The target was an LLM class flavin-dependent oxidoreductase from Mycobacteriales.

Target sequence: MAKTSTGLRFPAKVGVWWNSEPWPIREAQAIAKDIEAMGFGSLFMPEGGGKDALIESAAFLAATDRLVVGTGIANIHFRIPLPAETGARTLAALYLGRFVLGLGVSHAPTWSRCSKVRTASR

Starting nanobody, numbered sequentially along the chain: QVQLQESGGGLVQAGGSLRLSCAASGNIDSSYLVGWYRQAPGKEREFVAGIYGDIIKYADSVKGRFTISRDNAKNTVYLQMNSLKPEDTAVYYCAALHFGENGRYWGQGTQVTVSS

Computed backbone of the complex, before any changes:
Amino acid sequence: MAKTSTGLRFPAKVGVWWNSEPWPIREAQAIAKDIEAMGFGSLFMPEGGGKDALIESAAFLAATDRLVVGTGIANIHFRIPLPAETGARTLAALYLGRFVLGLGVSHAPTWSRCSKVRTASR
Amino acid sequence: QVQLQESGGGLVQAGGSLRLSCAASGNIDSSYLVGWYRQAPGKEREFVAGIYGDIIKYADSVKGRFTISRDNAKNTVYLQMNSLKPEDTAVYYCAALHFGENGRYWGQGTQVTVSS
Repeated sequence: MAKTSTGLRFPAKVGVWWNSEPWPIREAQAIAKDIEAMGFGSLFMPEGGGKDALIESAAFLAATDRLVVGTGIANIHFRIPLPAETGARTLAALYLGRFVLGLGVSHAPTWSRCSKVRTASR
Repeated sequence: QVQLQESGGGLVQAGGSLRLSCAASGNIDSSYLVGWYRQAPGKEREFVAGIYGDIIKYADSVKGRFTISRDNAKNTVYLQMNSLKPEDTAVYYCAALHFGENGRYWGQGTQVTVSS
């Protein structure tokens, strides 16, 4: 896990990409807590239409203490730019240094290790 | 589709050792996050140790005393528990998660009792 130029601080070197969309949200929150307990620094999820990626990110952030949560990726076709930007800024303000907005139209298998995305900072 | 079975629990005196096994009916390999959890009477289930690929983590309360390991050929994850304390008394569960699947698999648990 690397620090970004936006001042994000990842608690550990390794993160997880996980397709959480099929999971009931309460169970997904329990898994996010376990991911944090295992010492992973981050959790990224896709957005394919099963859940809203920003709302799910908020739920994961609320269930954890230090985990960095991000979209890998939020689908650009699901929101016009203003709600995407304001939603990301709201999460960044609520969970300082713990939210990363990744935007795109598809998922890449190496997303968590290879991409720098628009990030929130403290 | 994966069934997990813990074994190796029992009664042991403080300072003793036990080795727990979590045997899987299906293939569990390094792509599974496998964890040991424990639950003492009246308490919430707590994380003890986990293994995912080359990553191994322990709860602070067991670090230095417990060792988790994986034998992929046997589809088995072990928890070696040394220097056991009465506070380690609990039902121990293993759980396996593949991030591409829609559920976490749990074993039925094995009792560990540490007498003073």

Every structure and outcome here was predicted, not measured, so real binding may differ.

## Mutant 1

Following the binder swaps p.Leu33Tyr and p.Tyr52Phe, predicted affinity decreased against the starting design, our first running best. Leu33 in CDR1 had rested on target Met38, and Tyr52 in CDR2 on target Phe40. The mutant could not be placed confidently, leaving the cause open.

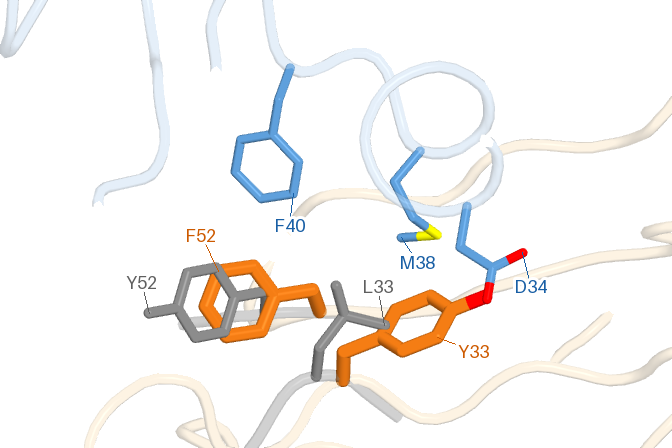
Here are p.Leu33Tyr and p.Tyr52Phe, old side chains gray and new ones orange, with target Asp34, Met38 and Phe40 in blue. Here and below, any dashes link polar atoms that lie close in one sampled model; a bond that most other predictions lack is treated as absent in the text.

## Mutant 2

Relative to the running best, p.Ile55Arg with p.Arg104Gly made a poorer predicted binder. Ile55 had touched target Phe40, while Arg104 in CDR3 had met target Ile31 and formed a salt bridge with target Asp34. No reliable pose emerged, but glycine cannot make that bridge, a plausible cost.

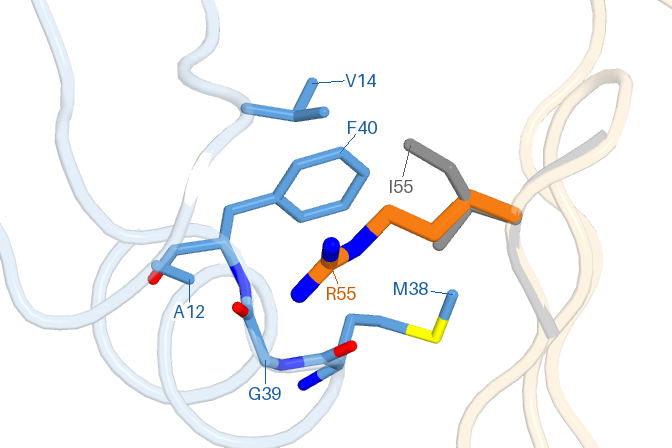
This overlays p.Ile55Arg on the earlier pose, near target Met38, Gly39 and Phe40.

## Mutant 3

Here's the takeaway for p.Leu33Met with p.Glu101Leu: predicted binding improved, and both were carried forward. Met33 kept target Met38 and also reached target Asp34, perhaps because methionine is longer and more flexible. In CDR3, position 101 lost its backbone hydrogen bond to target Trp23, and Asn102 left target Pro22. We can't credit either swap alone.

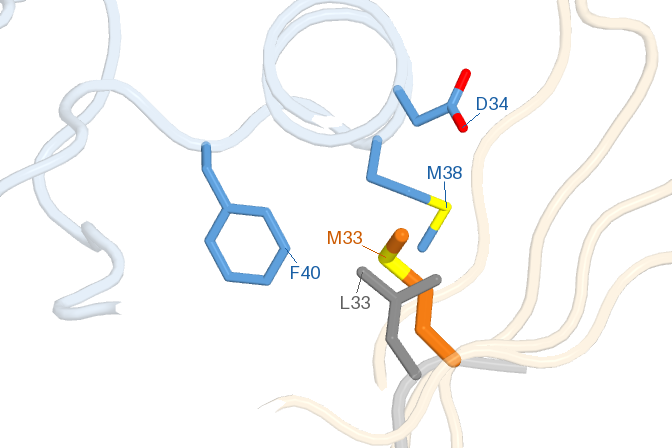
Here is p.Leu33Met beside target Asp34, Met38 and Phe40.

## Mutant 4

Computed binding strength for p.Ile55Phe with p.Phe99Met seemed far lower than for the running best. Ile55 had met target Phe40, and Phe99 in CDR3 had nestled against target Val16, Trp18 and Ile35. That hydrophobic patch may prefer a ring, though the mutant's placement was uncertain.

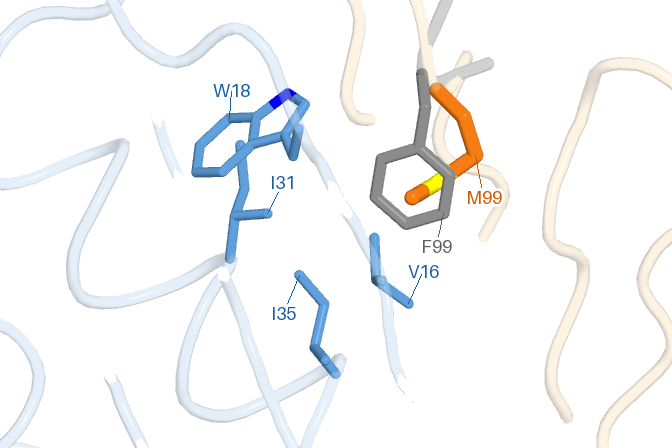
We see p.Phe99Met among target Val16, Trp18 and Ile35.

## Mutant 5

With p.Phe99Gln and p.Asn102Thr made, binding was expected to be much poorer. Glutamine put a polar amide where Phe99 had met the hydrophobic patch, and threonine replaced an asparagine that hydrogen-bonded to target Trp18 and Trp23. Either could have hurt; there was no trustworthy pose to inspect.

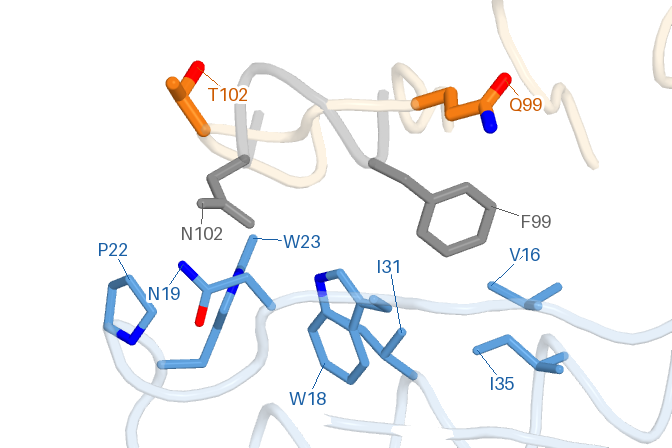
Overlaid on the earlier pose, p.Phe99Gln and p.Asn102Thr appear with target Trp18, Trp23 and Ile35.

## Mutant 6

After p.Tyr52Val and p.Phe99Leu, modelled affinity fell below the running best. Val52 kept target Phe40 and added target Met38. Leu99 held target Trp18 and Ile35 but lost Val16, so the smaller side chain may have covered that patch less well.

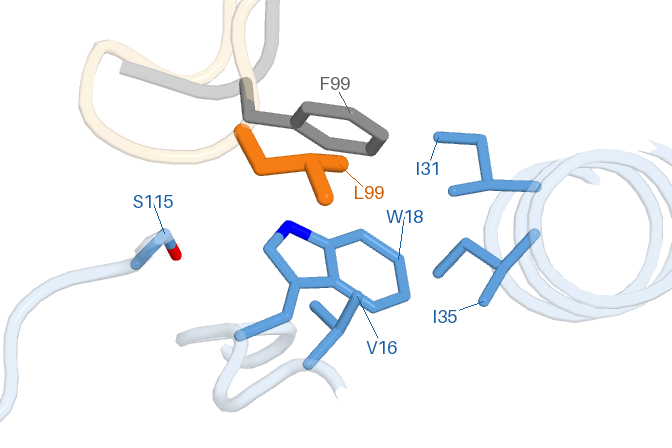
This is p.Phe99Leu with target Val16, Trp18 and Ile35.

## Mutant 7

Against the running best, p.Gly50Ala with p.Tyr52Arg gave a far poorer predicted binder. Gly50 had only grazed target Met38, and Tyr52 had leaned on target Phe40. Without a dependable pose, crowding or a charge beside those hydrophobic residues remained guesses.

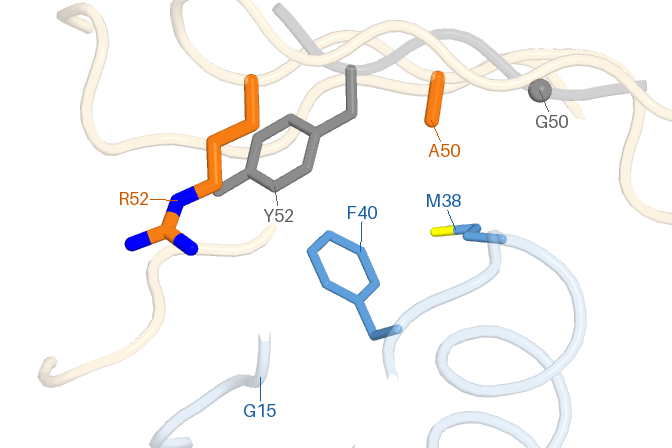
Here are p.Gly50Ala and p.Tyr52Arg near target Met38 and Phe40.

## Mutant 8

The takeaway for p.Ile55Arg with p.Lys57Arg was that predicted binding improved, and both joined the running best. Arg55 kept target Phe40, added packing against target Met38 and hydrogen-bonded to its backbone. Arginine's long stem and hydrogen-donating tip plausibly suited that double job. Position 57 stayed on target Met38, while binder Met33 left target Asp34.

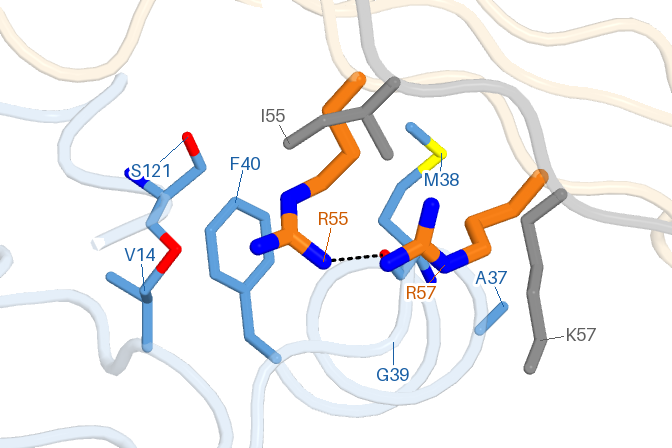
We see p.Ile55Arg and p.Lys57Arg along target Ala37, Met38, Gly39 and Phe40.

## Mutant 9

Predicted binding strength for p.Arg55Tyr with p.Gly103Trp looked far below the running best. Tyr55 touched target Val14, giving up target Met38 and Phe40 along with the backbone hydrogen bond, probably the costly part. Trp103, like glycine, only brushed target Trp23, and binder Phe99 regained target Val16.

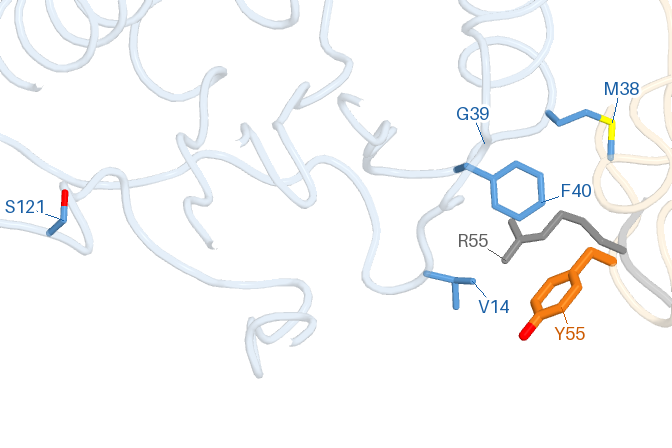
This shows p.Arg55Tyr with target Val14, Met38 and Phe40.

## Mutant 10

With p.Ser30Tyr and p.Phe99Leu made, binding was expected to be comparable, and the running best stayed. Binder position 30 made no lasting contact either way. Leu99 met target Trp18 and Ile35, just as Phe99 did in this background, which may explain the tie. Binder Met33 picked up packing on target Asp34 as binder Tyr37 lost it, and Leu97 left target Trp23.

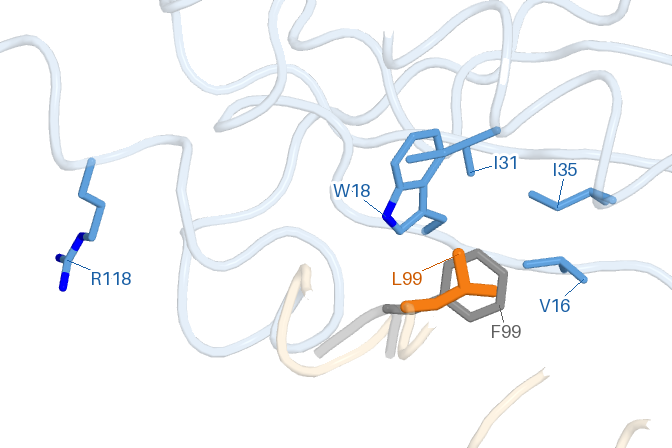
Here p.Phe99Leu appears with target Val16, Trp18 and Ile35.

## Mutant 11

Following p.Arg55Ser and p.Asn102Tyr, computed affinity dropped sharply from the running best. No convincing pose was found. Serine was probably too short to reach target Met38 and Phe40 as arginine had, and tyrosine may not have reproduced Asn102's hydrogen bond to target Trp23.

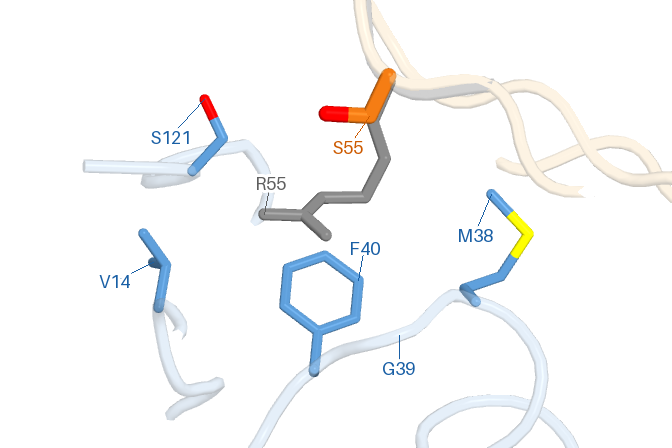
Laid onto the earlier pose, p.Arg55Ser appears near target Met38, Gly39 and Phe40.

## Mutant 12

Relative to the running best, p.Asp54Glu with p.Leu97Phe made a better predicted binder, and both were kept. Position 54 had no stable contact before or after. In CDR3, Phe97 retained target Trp23 and Ile31 and added Trp18, suggesting that a broad ring suited those tryptophans. The pose also shifted: Phe99 reached target Val16, and Asn102 gained hydrogen bonds to target Trp18 and the backbone of target Asn19. Neither swap was tested alone.

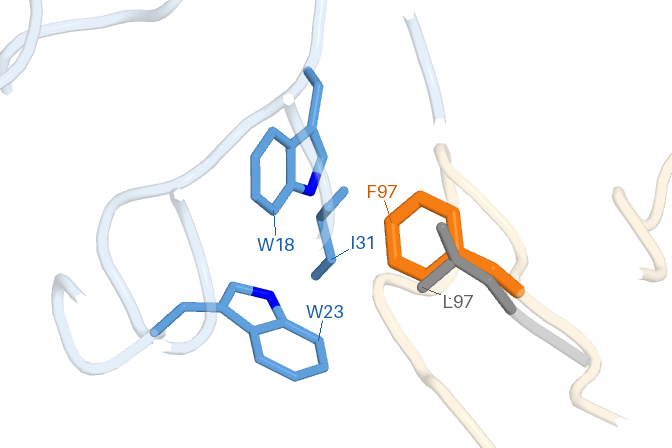
This is p.Leu97Phe among target Trp18, Trp23 and Ile31.

## Mutant 13

For p.Arg57Phe with p.Phe99Tyr, here's the takeaway: predicted binding deteriorated badly. Arg57 had lain against target Ala37 and Met38, and Phe99 against the hydrophobic patch. Tyrosine's hydroxyl might have been costly to bury there, but the new arrangement was too uncertain to tell.

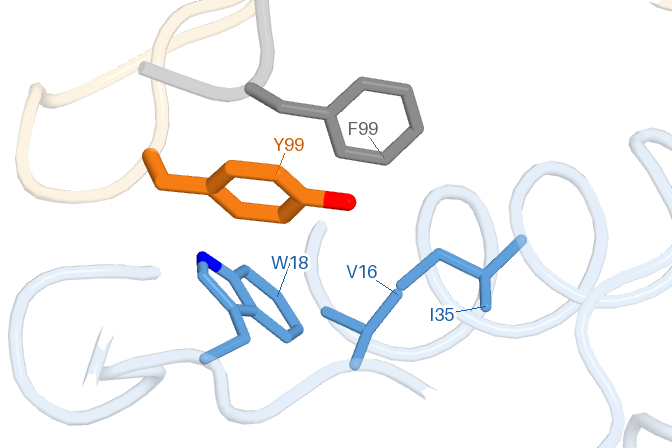
We see p.Phe99Tyr beside target Val16, Trp18 and Ile35.

## Mutant 14

Modelled binding strength for p.Arg57Lys with p.Phe97Gln seemed much lower than for the running best. Lys57 kept target Met38 but lost Ala37. Gln97 kept target Ile31 but lost both target tryptophans, as though a polar amide could not replace the ring's packing surface.

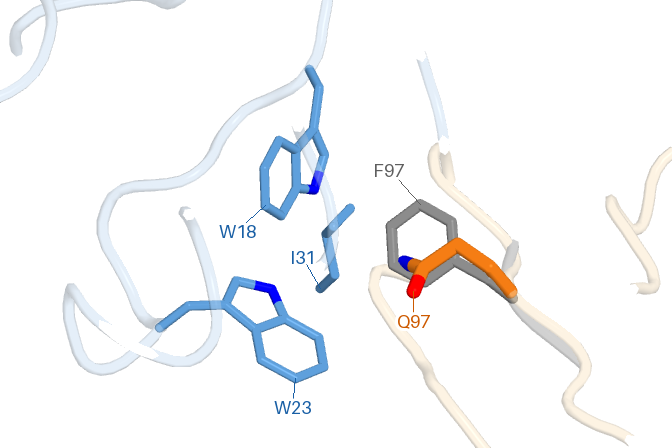
Here is p.Phe97Gln with target Trp18, Trp23 and Ile31.

## Mutant 15

Once p.Arg57Lys and p.Arg104Ser were made, binding was expected to be far poorer. Arg57 had covered target Ala37 and Met38, and Arg104 had lain on target Trp23 and Ile31 while pairing with target Asp34. The mutant's pose was unresolved, but serine's lack of reach and charge probably mattered.

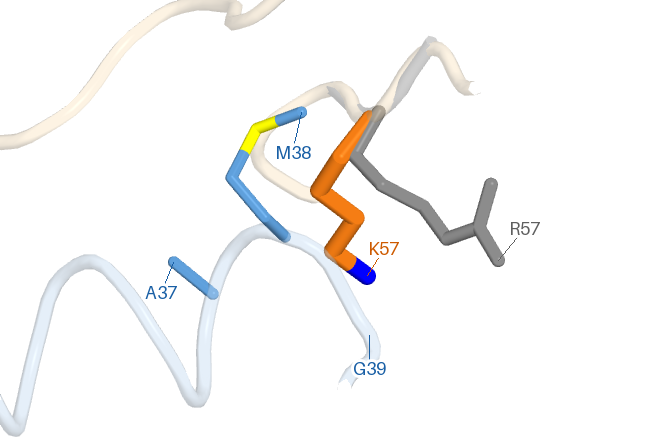
This overlays p.Arg57Lys on the earlier pose, beside target Ala37, Met38 and Gly39.

## Mutant 16

After p.Tyr52Trp and p.Arg57Met, predicted affinity fell steeply from the running best. Locally, little looked amiss: Trp52 kept target Phe40 and added Met38, while Met57 preserved arginine's contacts. But over in CDR3, Asn102 lost its hydrogen bonds to target Trp18, Asn19 and Trp23, so the damage may have been indirect.

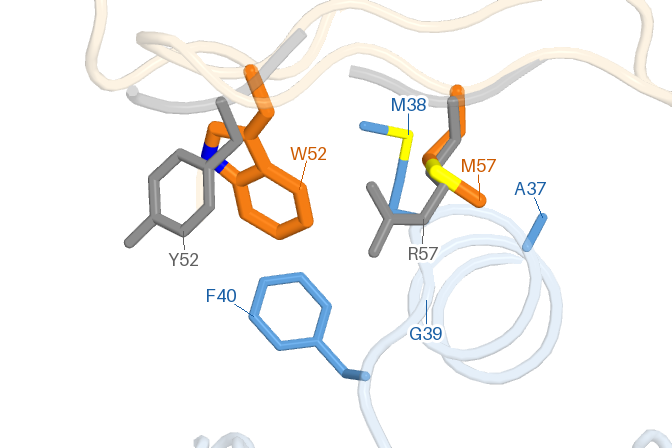
Here are p.Tyr52Trp and p.Arg57Met near target Ala37, Met38 and Phe40.

## Mutant 17

Compared with the running best, p.Tyr52Phe with p.Phe99Asn made a much poorer predicted binder. Position 52, previously on target Phe40, lost only a hydroxyl, whereas position 99 became small and polar. That probably suited the hydrophobic patch badly, though no firm placement confirmed it.

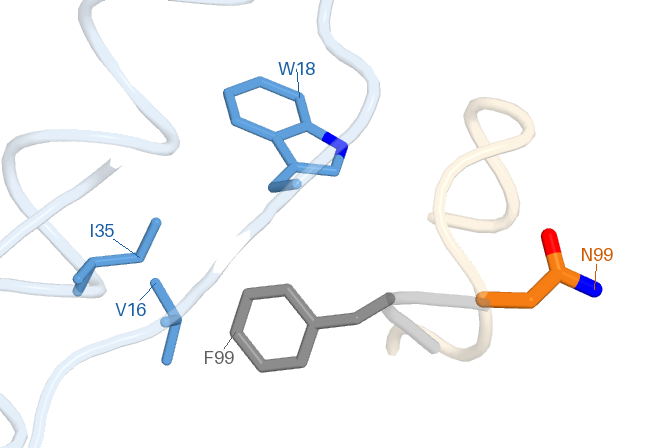
Set onto the earlier pose, p.Phe99Asn appears with target Val16, Trp18 and Ile35.

## Mutant 18

The message from p.Phe99Leu with p.Asn102Asp was that computed binding deteriorated greatly. The new contacts could not be established. Leucine removed the ring from the hydrophobic patch, and aspartate, charged and lacking asparagine's donor group, may have disrupted the hydrogen bonding to target Trp18, Asn19 and Trp23.

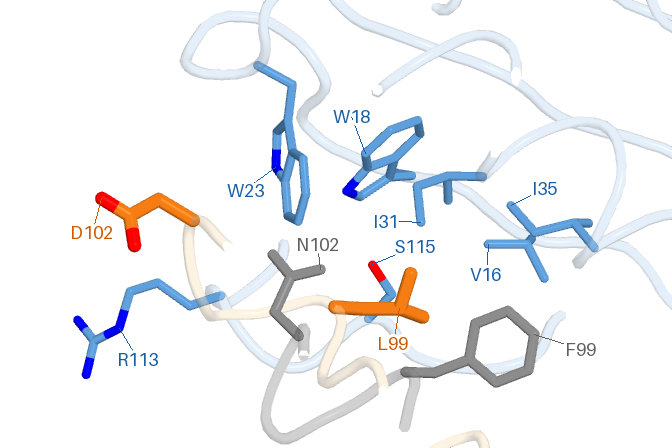
We see p.Phe99Leu and p.Asn102Asp with target Val16, Trp18, Trp23 and Ile35.

## Mutant 19

Predicted binding strength for p.Phe99Leu with p.Asn102Ile seemed far lower than for the running best. Leu99 kept target Val16 and Trp18, adding a backbone hydrogen bond to the latter, but lost target Ile35. Ile102 touched only target Pro22, and losing asparagine's hydrogen bonds probably hurt. Binder Arg104 left target Trp23 and gained a hydrogen bond to target Ala30's backbone.

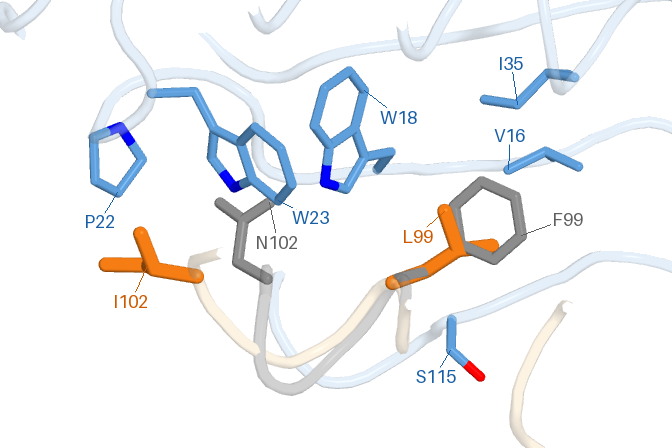
With the old binder laid onto the new pose, p.Phe99Leu and p.Asn102Ile appear near target Trp18, Pro22 and Trp23.

## What this target wanted

The overall best was mutant 12, carrying p.Leu33Met, p.Asp54Glu, p.Ile55Arg, p.Lys57Arg, p.Leu97Phe and p.Glu101Leu. It was predicted to bind far better than the start, with moderate confidence in its interface.

Final sequence: QVQLQESGGGLVQAGGSLRLSCAASGNIDSSYMVGWYRQAPGKEREFVAGIYGERIRYADSVKGRFTISRDNAKNTVYLQMNSLKPEDTAVYYCAAFHFGLNGRYWGQGTQVTVSS

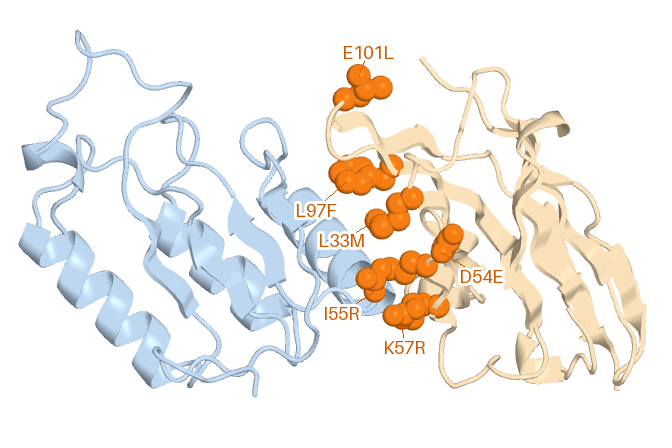
The whole final complex shows the target in pale blue, the binder in pale orange and the changed side chains as orange spheres.

So what did the predictions favor? In CDR3, they favored phenylalanines at 97 and 99, together covering target Val16, Trp18, Trp23, Ile31 and Ile35. Beside them, Asn102 offered a neutral amide to target Trp18, Asn19 and Trp23, and Arg104 a long, positive partner for target Asp34.

Around target Met38 and Phe40, they favored flexible Met33, aromatic Tyr52 and arginines at 55 and 57 on the binder, with Arg55 hydrogen-bonding to the backbone of target Met38 and Gly39. The binder's framework contributed Tyr37 against target Asp34 and Phe47 against target Ala37 and Met38, though neither was varied.

They argued against polar residues at 97 or 99, replacing Asn102 or Tyr52, and shortening Arg55 or Arg104. Leucine at 99 was tolerated in just one mutant. Since swaps always came in pairs, take each of these preferences as an inference.